# Substitutions in a nanobody against ribosomal protein bS6

The target was small ribosomal subunit protein bS6 from a Halanaerobiaceae bacterium.

Target sequence: MTRLYETAFVLRPDLEEEARDALLERIKGIITDNQGEIVEVDVWGNKKLAYEINKYDTGFYVIMTFKGGTALVKELERNFRILDGVLRSLVINKEG

Starting nanobody, numbered sequentially along the chain: EVQLVESGGGLVQAGGSLRLSCVASGIRINYNAMAWYRQPPGNERDWVATIFDMFIRYADSVKGRFTVSRDNAKNTLYLQMNSLEPEDTATYYCWDAKDAIWGQGTLVTVSS

Here is the predicted structure of the unmutated complex.
Amino acid sequence: MTRLYETAFVLRPDLEEEARDALLERIKGIITDNQGEIVEVDVWGNKKLAYEINKYDTGFYVIMTFKGGTALVKELERNFRILDGVLRSLVINKEG
Amino acid sequence: EVQLVESGGGLVQAGGSLRLSCVASGIRINYNAMAWYRQPPGNERDWVATIFDMFIRYADSVKGRFTVSRDNAKNTLYLQMNSLEPEDTATYYCWDAKDAIWGQGTLVTVSS
Repeated sequence: MTRLYETAFVLRPDLEEEARDALLERIKGIITDNQGEIVEVDVWGNKKLAYEINKYDTGFYVIMTFKGGTALVKELERNFRILDGVLRSLVINKEG
Repeated sequence: EVQLVESGGGLVQAGGSLRLSCVASGIRINYNAMAWYRQPPGNERDWVATIFDMFIRYADSVKGRFTVSRDNAKNTLYLQMNSLEPEDTATYYCWDAKDAIWGQGTLVTVSS
């Protein structure tokens, strides 16, 4: 069953633009490779974190809206936990 | 052990206001992404609002009427609900994204 999701994730602020773009494309690829559809990508850029993570006090925020199933969400969450450049992540089911 | 306890629900007439509370233990709410969901009677759980550092988002149906906030000293998440409509009738849940933990819920009934 396909539902509308929103993910907010925070990338290391010290990634060079090329490395950051590659990481962003990898995250998009997880969605499309798992029968998902990206609806919107909203790049917020560097923002202050609520607390330090690995000595970073800022992070590069990206918000994506996508459609997909629960299997895609589990795979996306799994990848967020292992990808070195991802400091924080959140996936919200916007349709319950 | 992470626990979330919602309170503040009740019966209110349309146009009225309520403030829901979600008291957390076992986590610090300012370290975690938190959300409010609601489950109308006989329906699936719907997303209401998210607070994640400076990222605050609302469902279109509640935007401008509901405000999420937190009190870090009390480790409490709030949902201020104004201009309530009968369609807002639901059990409201707070959610901790890191641990995937739900509270028990608090019932809001909006009468016409």

All structures, and all judgments of whether binding rose, fell or held steady, were computed rather than measured.

## 1. Alanine 97 to tyrosine and aspartate 99 to asparagine

In silico, changing alanine 97 to tyrosine and aspartate 99 to asparagine improved affinity over the starting design. In the binder's CDR3, Ala97 had only grazed the target's Leu90, whereas the larger tyrosine rested against it. Position 99 made no lasting contact in either form. Added hydrophobic contact was a plausible cause, although neither substitution was tested alone. Both entered the parent sequence, the best design so far and the basis for the next step.

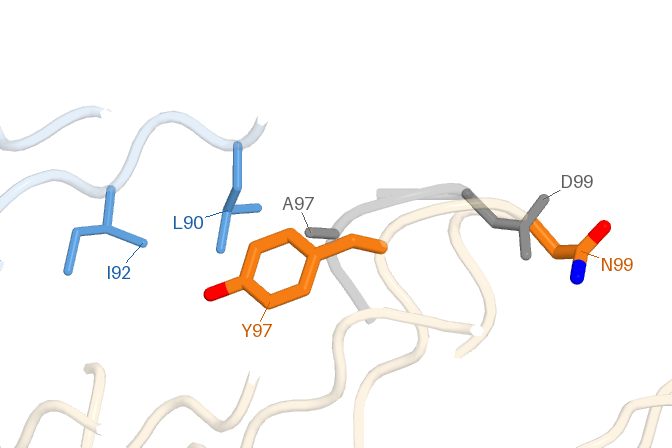
Alanine 97 to tyrosine and aspartate 99 to asparagine near the target's Leu90 and Ile92, with old side chains gray, new ones orange and target residues blue. The close-ups each come from a single predicted structure, whose polar contacts are dashed; the discussion ignores those that don't recur across predictions.

## 2. Threonine 50 to glutamate

Threonine 50 to glutamate was predicted to be highly unfavorable for binding. In CDR2, Thr50 had lain against the target's Ile92. The variant could not be placed reliably on the target, so its contacts were unknown, but a long, charged side chain probably suited this hydrophobic spot poorly. Threonine stayed.

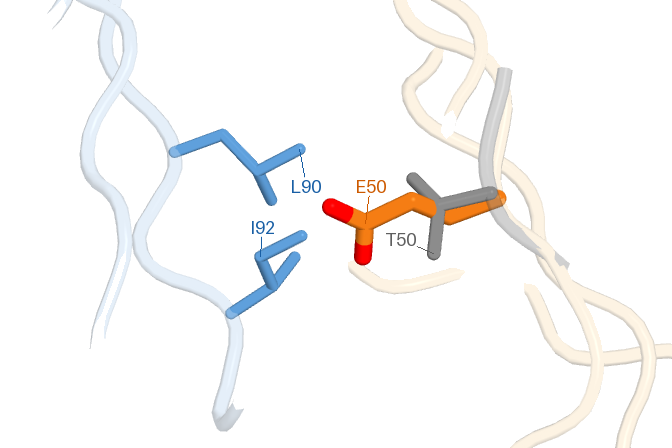
Threonine 50 to glutamate, overlaid on the earlier design's pose, with the target's Leu90 and Ile92.

## 3. Aspartate 53 to isoleucine

After aspartate 53 was changed to isoleucine, the binder showed a loss in predicted affinity. Asp53, in CDR2, had formed a hydrogen bond with the target's Tyr61 and a salt bridge with its Arg88. Isoleucine touched both residues but could make neither bond, which likely explained the loss. Aspartate was retained.

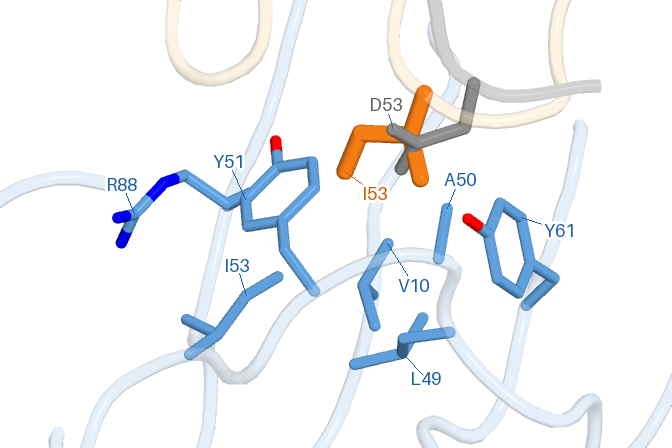
Aspartate 53 to isoleucine, with target residues including Ala50, Tyr61 and Arg88.

## 4. Phenylalanine 55 to tyrosine

The phenylalanine 55 to tyrosine variant was modelled as a stronger binder than the parent sequence. This CDR2 ring sat against the target's Glu6, Ala8, Trp44, Ile63, Leu90 and Ile92, a largely hydrophobic patch of strand residues. Tyrosine preserved those contacts and added a hydrogen bond to Glu6. Its hydroxyl apparently satisfied the patch's acidic residue without sacrificing the ring's fit. Tyr55 was carried forward.

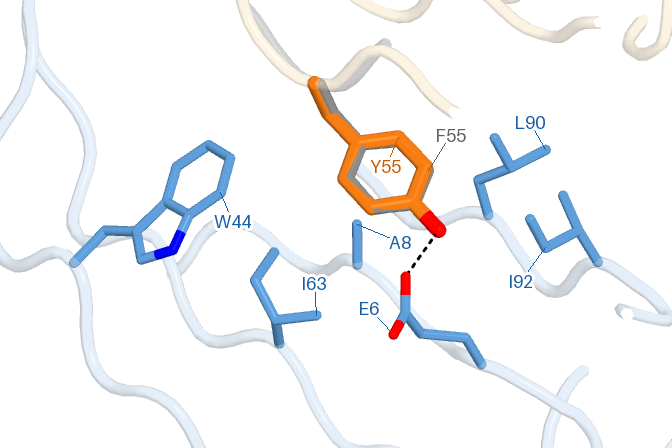
Phenylalanine 55 to tyrosine among the target's Glu6, Ala8, Trp44, Ile63, Leu90 and Ile92.

## 5. Tyrosine 31 to threonine, phenylalanine 52 to tyrosine and tyrosine 55 to phenylalanine

With tyrosine 31 changed to threonine, phenylalanine 52 to tyrosine and tyrosine 55 to phenylalanine, the binder was expected to bind much more loosely. In CDR1, Thr31 still touched the target's Tyr51 but lacked the backbone hydrogen bonds that Tyr31 had made to Tyr51 and Arg88. In CDR2, Tyr52 gained a hydrogen bond to Arg88 but lost contact with Ala8 and Ser89, while Phe55 gave up the bond to Glu6. Step 4 suggested that this reversion cost something, but the other substitutions' shares could not be separated. None was kept.

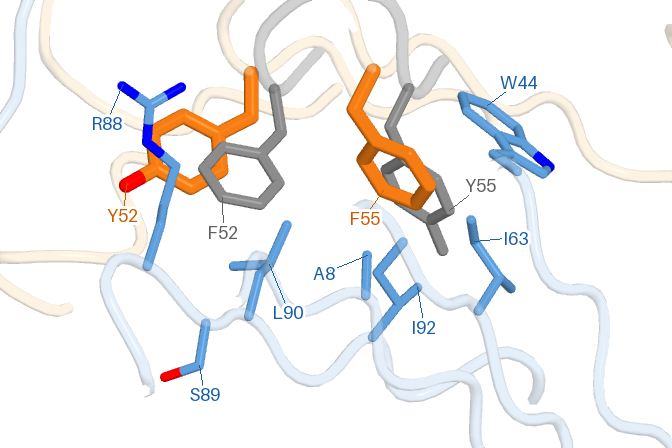
Tyrosine 55 to phenylalanine and phenylalanine 52 to tyrosine, with target residues including Ala8, Trp44, Arg88 and Leu90.

## 6. Tyrosine 55 to phenylalanine and tyrosine 97 to methionine

For tyrosine 55 to phenylalanine combined with tyrosine 97 to methionine, computed affinity was far lower than for the parent sequence. Both tyrosines had contacted the target's Leu90 and Ile92, and Tyr55 had also bonded to Glu6. No trustworthy arrangement of the new complex emerged. Since the design from step 1 had tolerated Phe55, methionine was probably also a poor stand-in for the ring at 97. Both tyrosines stayed.

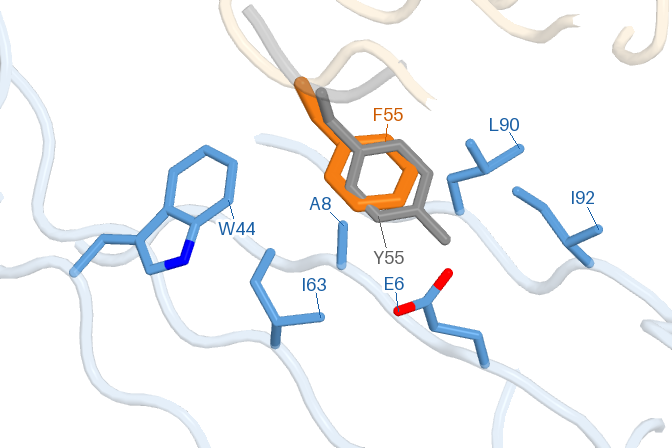
Tyrosine 55 to phenylalanine, with target residues including Glu6, Trp44, Leu90 and Ile92.

## 7. Phenylalanine 52 to leucine and arginine 57 to asparagine

In silico, affinity declined sharply when phenylalanine 52 became leucine and arginine 57 became asparagine. The smaller Leu52 still met the target's Arg88 and Leu90 but no longer reached Ala8 or Ser89. Also in CDR2, Asn57 replaced the arginine's salt bridge to the target's Glu6 with a hydrogen bond and lost contact with Ile92. Losing the charge pair may have mattered, but this step could not isolate either substitution. The parent sequence was unchanged.

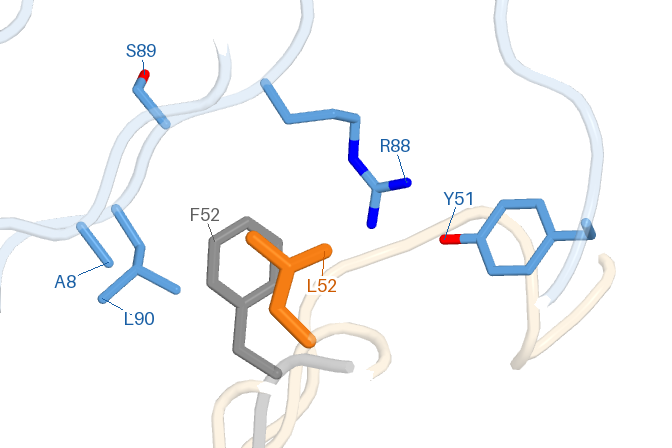
Phenylalanine 52 to leucine, with target residues including Ala8, Arg88, Ser89 and Leu90.

## 8. Tyrosine 55 to arginine

Tyrosine 55 to arginine was computed to be strongly unfavorable. Although arginine can pair with glutamate, Arg55 made no bond to the target's Glu6. It lay against Trp44 and Lys47, abandoning Ala8, Ile63, Leu90 and Ile92. A flexible, charged chain seemed unable to cover this hydrophobic surface as the ring had, and it was not adopted.

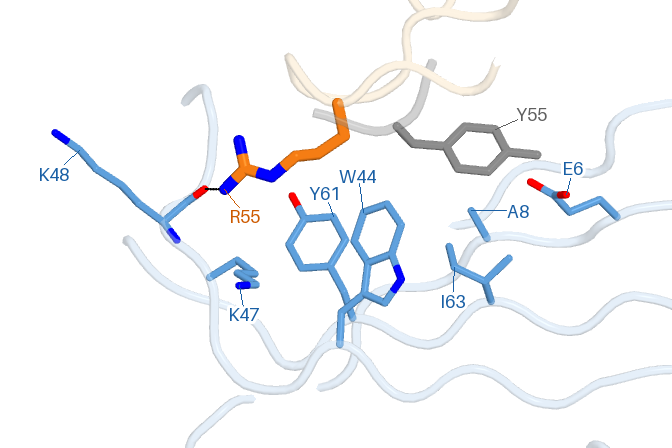
Tyrosine 55 to arginine, with target residues including Glu6, Trp44, Lys47 and Ile63.

## 9. Tyrosine 55 to glutamate

After tyrosine 55 was changed to glutamate, the binder showed a large loss in modelled affinity. Glu55 kept only the contact with the target's Trp44, and its charge may have been repelled by Glu6. As with arginine, backbone hydrogen bonds from the binder's Tyr31 to the target's Tyr51 and from its framework Trp47 to the target's Gly96 also vanished. With either charge faring badly, the neutral ring appeared to be what mattered. Tyr55 remained.

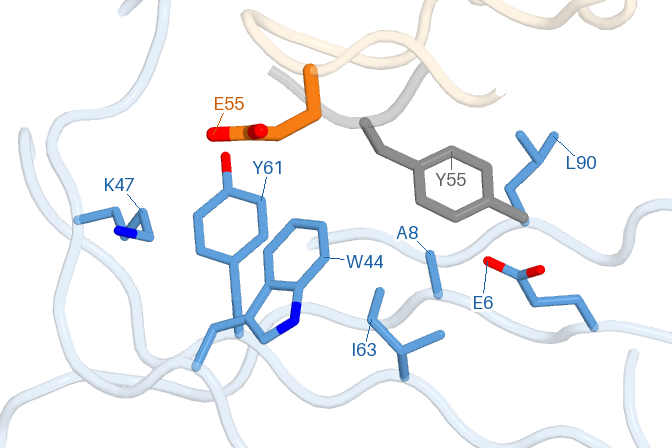
Tyrosine 55 to glutamate, with target residues including Glu6, Ala8, Trp44 and Ile63.

## 10. Methionine 54 to glutamate

The methionine 54 to glutamate variant was predicted to be neither stronger nor weaker than the parent sequence. Met54, in CDR2, had rested against the target's Trp44, Lys47 and Tyr61, whereas glutamate merely brushed Trp44. The binder's Tyr31 also lost its backbone bond to Tyr51. The contacts did not explain why these losses cost so little. Methionine was left in place.

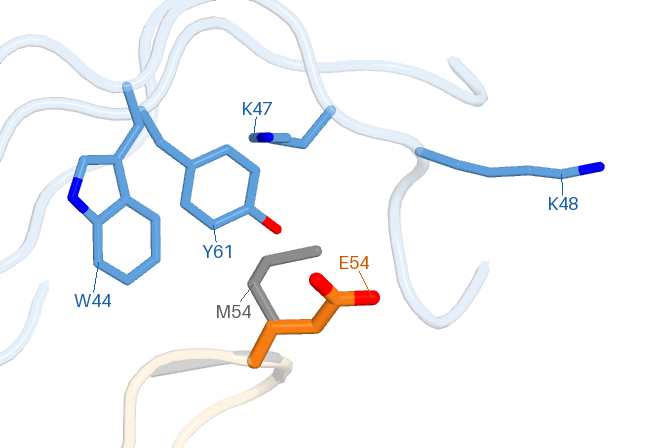
Methionine 54 to glutamate beside the target's Trp44, Lys47, Lys48 and Tyr61.

## 11. Methionine 54 to isoleucine

With methionine 54 changed to isoleucine, the binder was expected to bind more tightly. Isoleucine touched the same target residues, Trp44, Lys47 and Tyr61. Next door, the binder's Asp53 gained a hydrogen bond to the backbone of the target's Ala50 but lost its salt bridge with Arg88, and Tyr55 lost contact with Leu90. The stiffer, branched side chain may have steadied the loop, though these mixed changes gave no clear explanation. Ile54 joined the parent sequence.

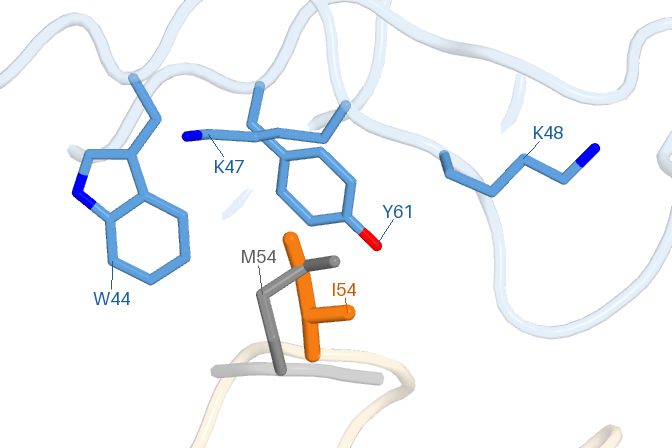
Methionine 54 to isoleucine beside the target's Trp44, Lys47, Lys48 and Tyr61.

## 12. Asparagine 30 to valine

For asparagine 30 to valine, computed affinity was similar to that of the parent sequence. Both side chains at this CDR1 position only skimmed the target's Tyr51, so trading polar for hydrophobic probably had little to act on. Asparagine stayed.

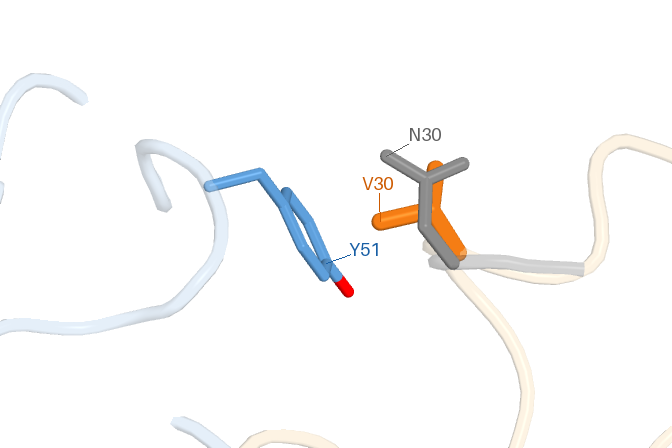
Asparagine 30 to valine near the target's Tyr51.

## 13. Tyrosine 97 to asparagine

In silico, the tyrosine 97 to asparagine variant's affinity fell far below that of the parent sequence. Tyr97 had covered the target's Leu90 and Ile92, whereas the short, polar asparagine scarcely reached Leu90. Alongside the results with alanine and methionine, this suggested that a broad ring suited these aliphatic side chains best. Tyrosine was retained.

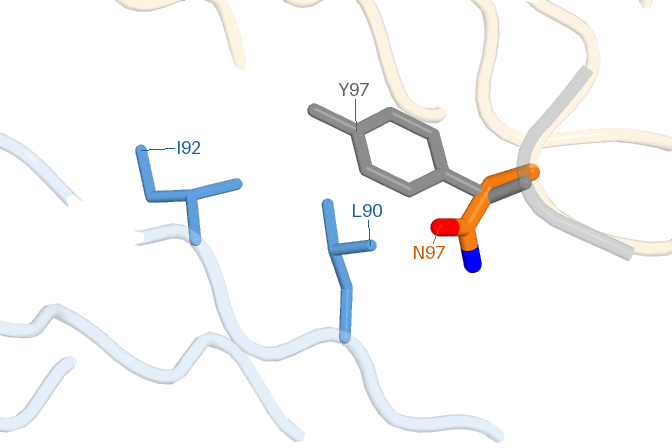
Tyrosine 97 to asparagine beside the target's Leu90 and Ile92.

## 14. Arginine 57 to isoleucine

Arginine 57 to isoleucine was predicted to be unfavorable. Isoleucine touched the target's Glu6 and Lys94 but lost the salt bridge with Glu6 and the contact with Ile92. It also removed a positive charge from near Lys94, yet that relief apparently did not make up for the losses. The result fitted step 7, where the same bridge had disappeared. Arg57 stayed.

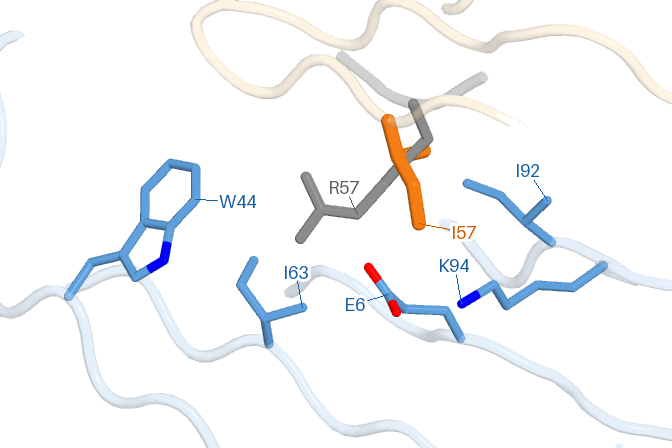
Arginine 57 to isoleucine, with target residues including Glu6, Ile92 and Lys94.

## 15. Asparagine 30 to aspartate

After asparagine 30 was changed to aspartate, modelled affinity remained level with the parent sequence. Like asparagine and valine, aspartate made only glancing contact with the target's Tyr51, and its charge found no partner. The substitution was not kept.

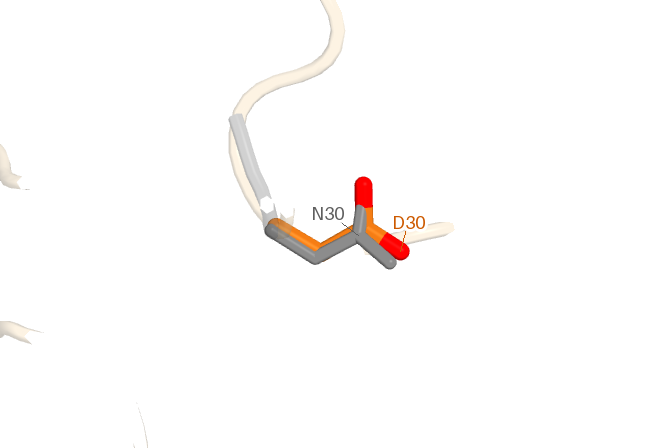
Asparagine 30 to aspartate, with no target residue near enough to be drawn.

## 16. Lysine 98 to aspartate

The lysine 98 to aspartate variant was computed to be a stronger binder than the parent sequence. Lys98, in CDR3, had made no persistent contact, but aspartate formed a salt bridge with the target's Arg88. The gain plausibly came from giving that arginine an acidic partner again, after its bridge to the binder's Asp53 had lapsed in step 11. Asp98 was carried forward.

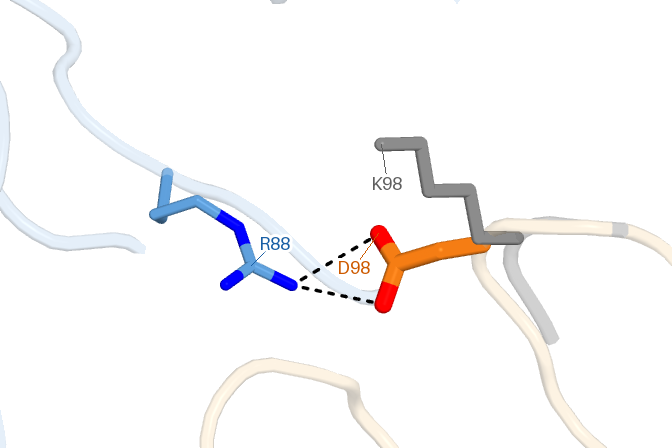
Lysine 98 to aspartate beside the target's Arg88.

## 17. Asparagine 30 to valine, tyrosine 31 to glutamate and phenylalanine 52 to leucine

With asparagine 30 changed to valine, tyrosine 31 to glutamate and phenylalanine 52 to leucine, the binder was expected to bind more tightly. Val30 now settled against the target's Ala50 and Tyr51. Glu31 preserved the backbone hydrogen bonds to Tyr51 and Arg88, so these did not require a tyrosine. Leu52 again touched Arg88 and Leu90 while giving up Ala8 and Ser89.

No single substitution could take the credit, particularly as valine alone had been neutral in step 12. Leucine's presence in an improved design did suggest that Asn57 had been the greater liability in step 7, although the backgrounds differed. All three substitutions were kept.

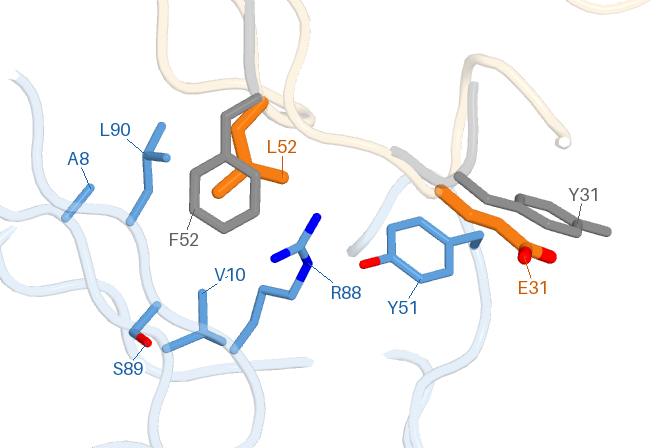
Phenylalanine 52 to leucine and tyrosine 31 to glutamate, with target residues including Tyr51, Arg88 and Leu90.

## The final design and the target's preferences

The design from step 17 was the best overall, with a confidently modelled interface and predicted binding far stronger than at the start.

Final sequence: EVQLVESGGGLVQAGGSLRLSCVASGIRIVENAMAWYRQPPGNERDWVATILDIYIRYADSVKGRFTVSRDNAKNTLYLQMNSLEPEDTATYYCWDYDNAIWGQGTLVTVSS

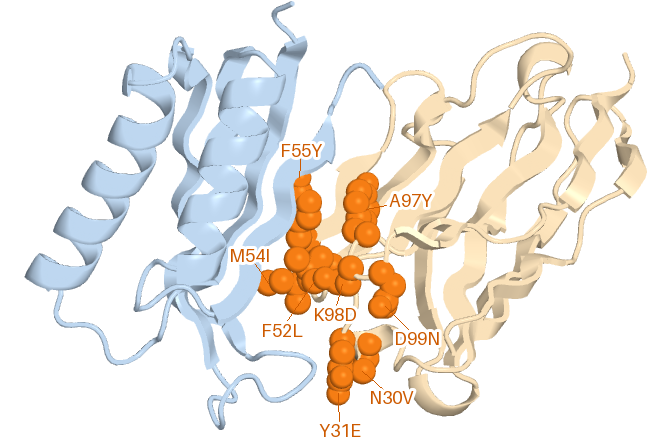
The whole final complex, with the target pale blue, the binder pale orange and side chains that differ from the start shown as orange spheres.

The predictions favored covering the target's hydrophobic strand surface with aromatic rings. The binder's Tyr55 spanned Ala8, Trp44, Ile63, Leu90 and Ile92 while bonding to Glu6, and its Tyr97 covered Leu90 and Ile92. Beside these rings, the models supported a small, uncharged threonine at binder position 50, a hydrophobic leucine or phenylalanine at 52, and a branched isoleucine at 54.

Around that surface, the predictions favored matched polar partners: the binder's Arg57 for the target's Glu6, Asp98 for Arg88, and Asp53 for Tyr61 and the Ala50 backbone. Binder position 31 supplied backbone hydrogen bonds as either tyrosine or glutamate, and position 30 was tolerant. The choices to avoid, by these predictions, were a charge at 55, glutamate at 50, a small or polar replacement for the ring at 97, and hydrophobic substitutions that removed the polar bonds at 53 or 57.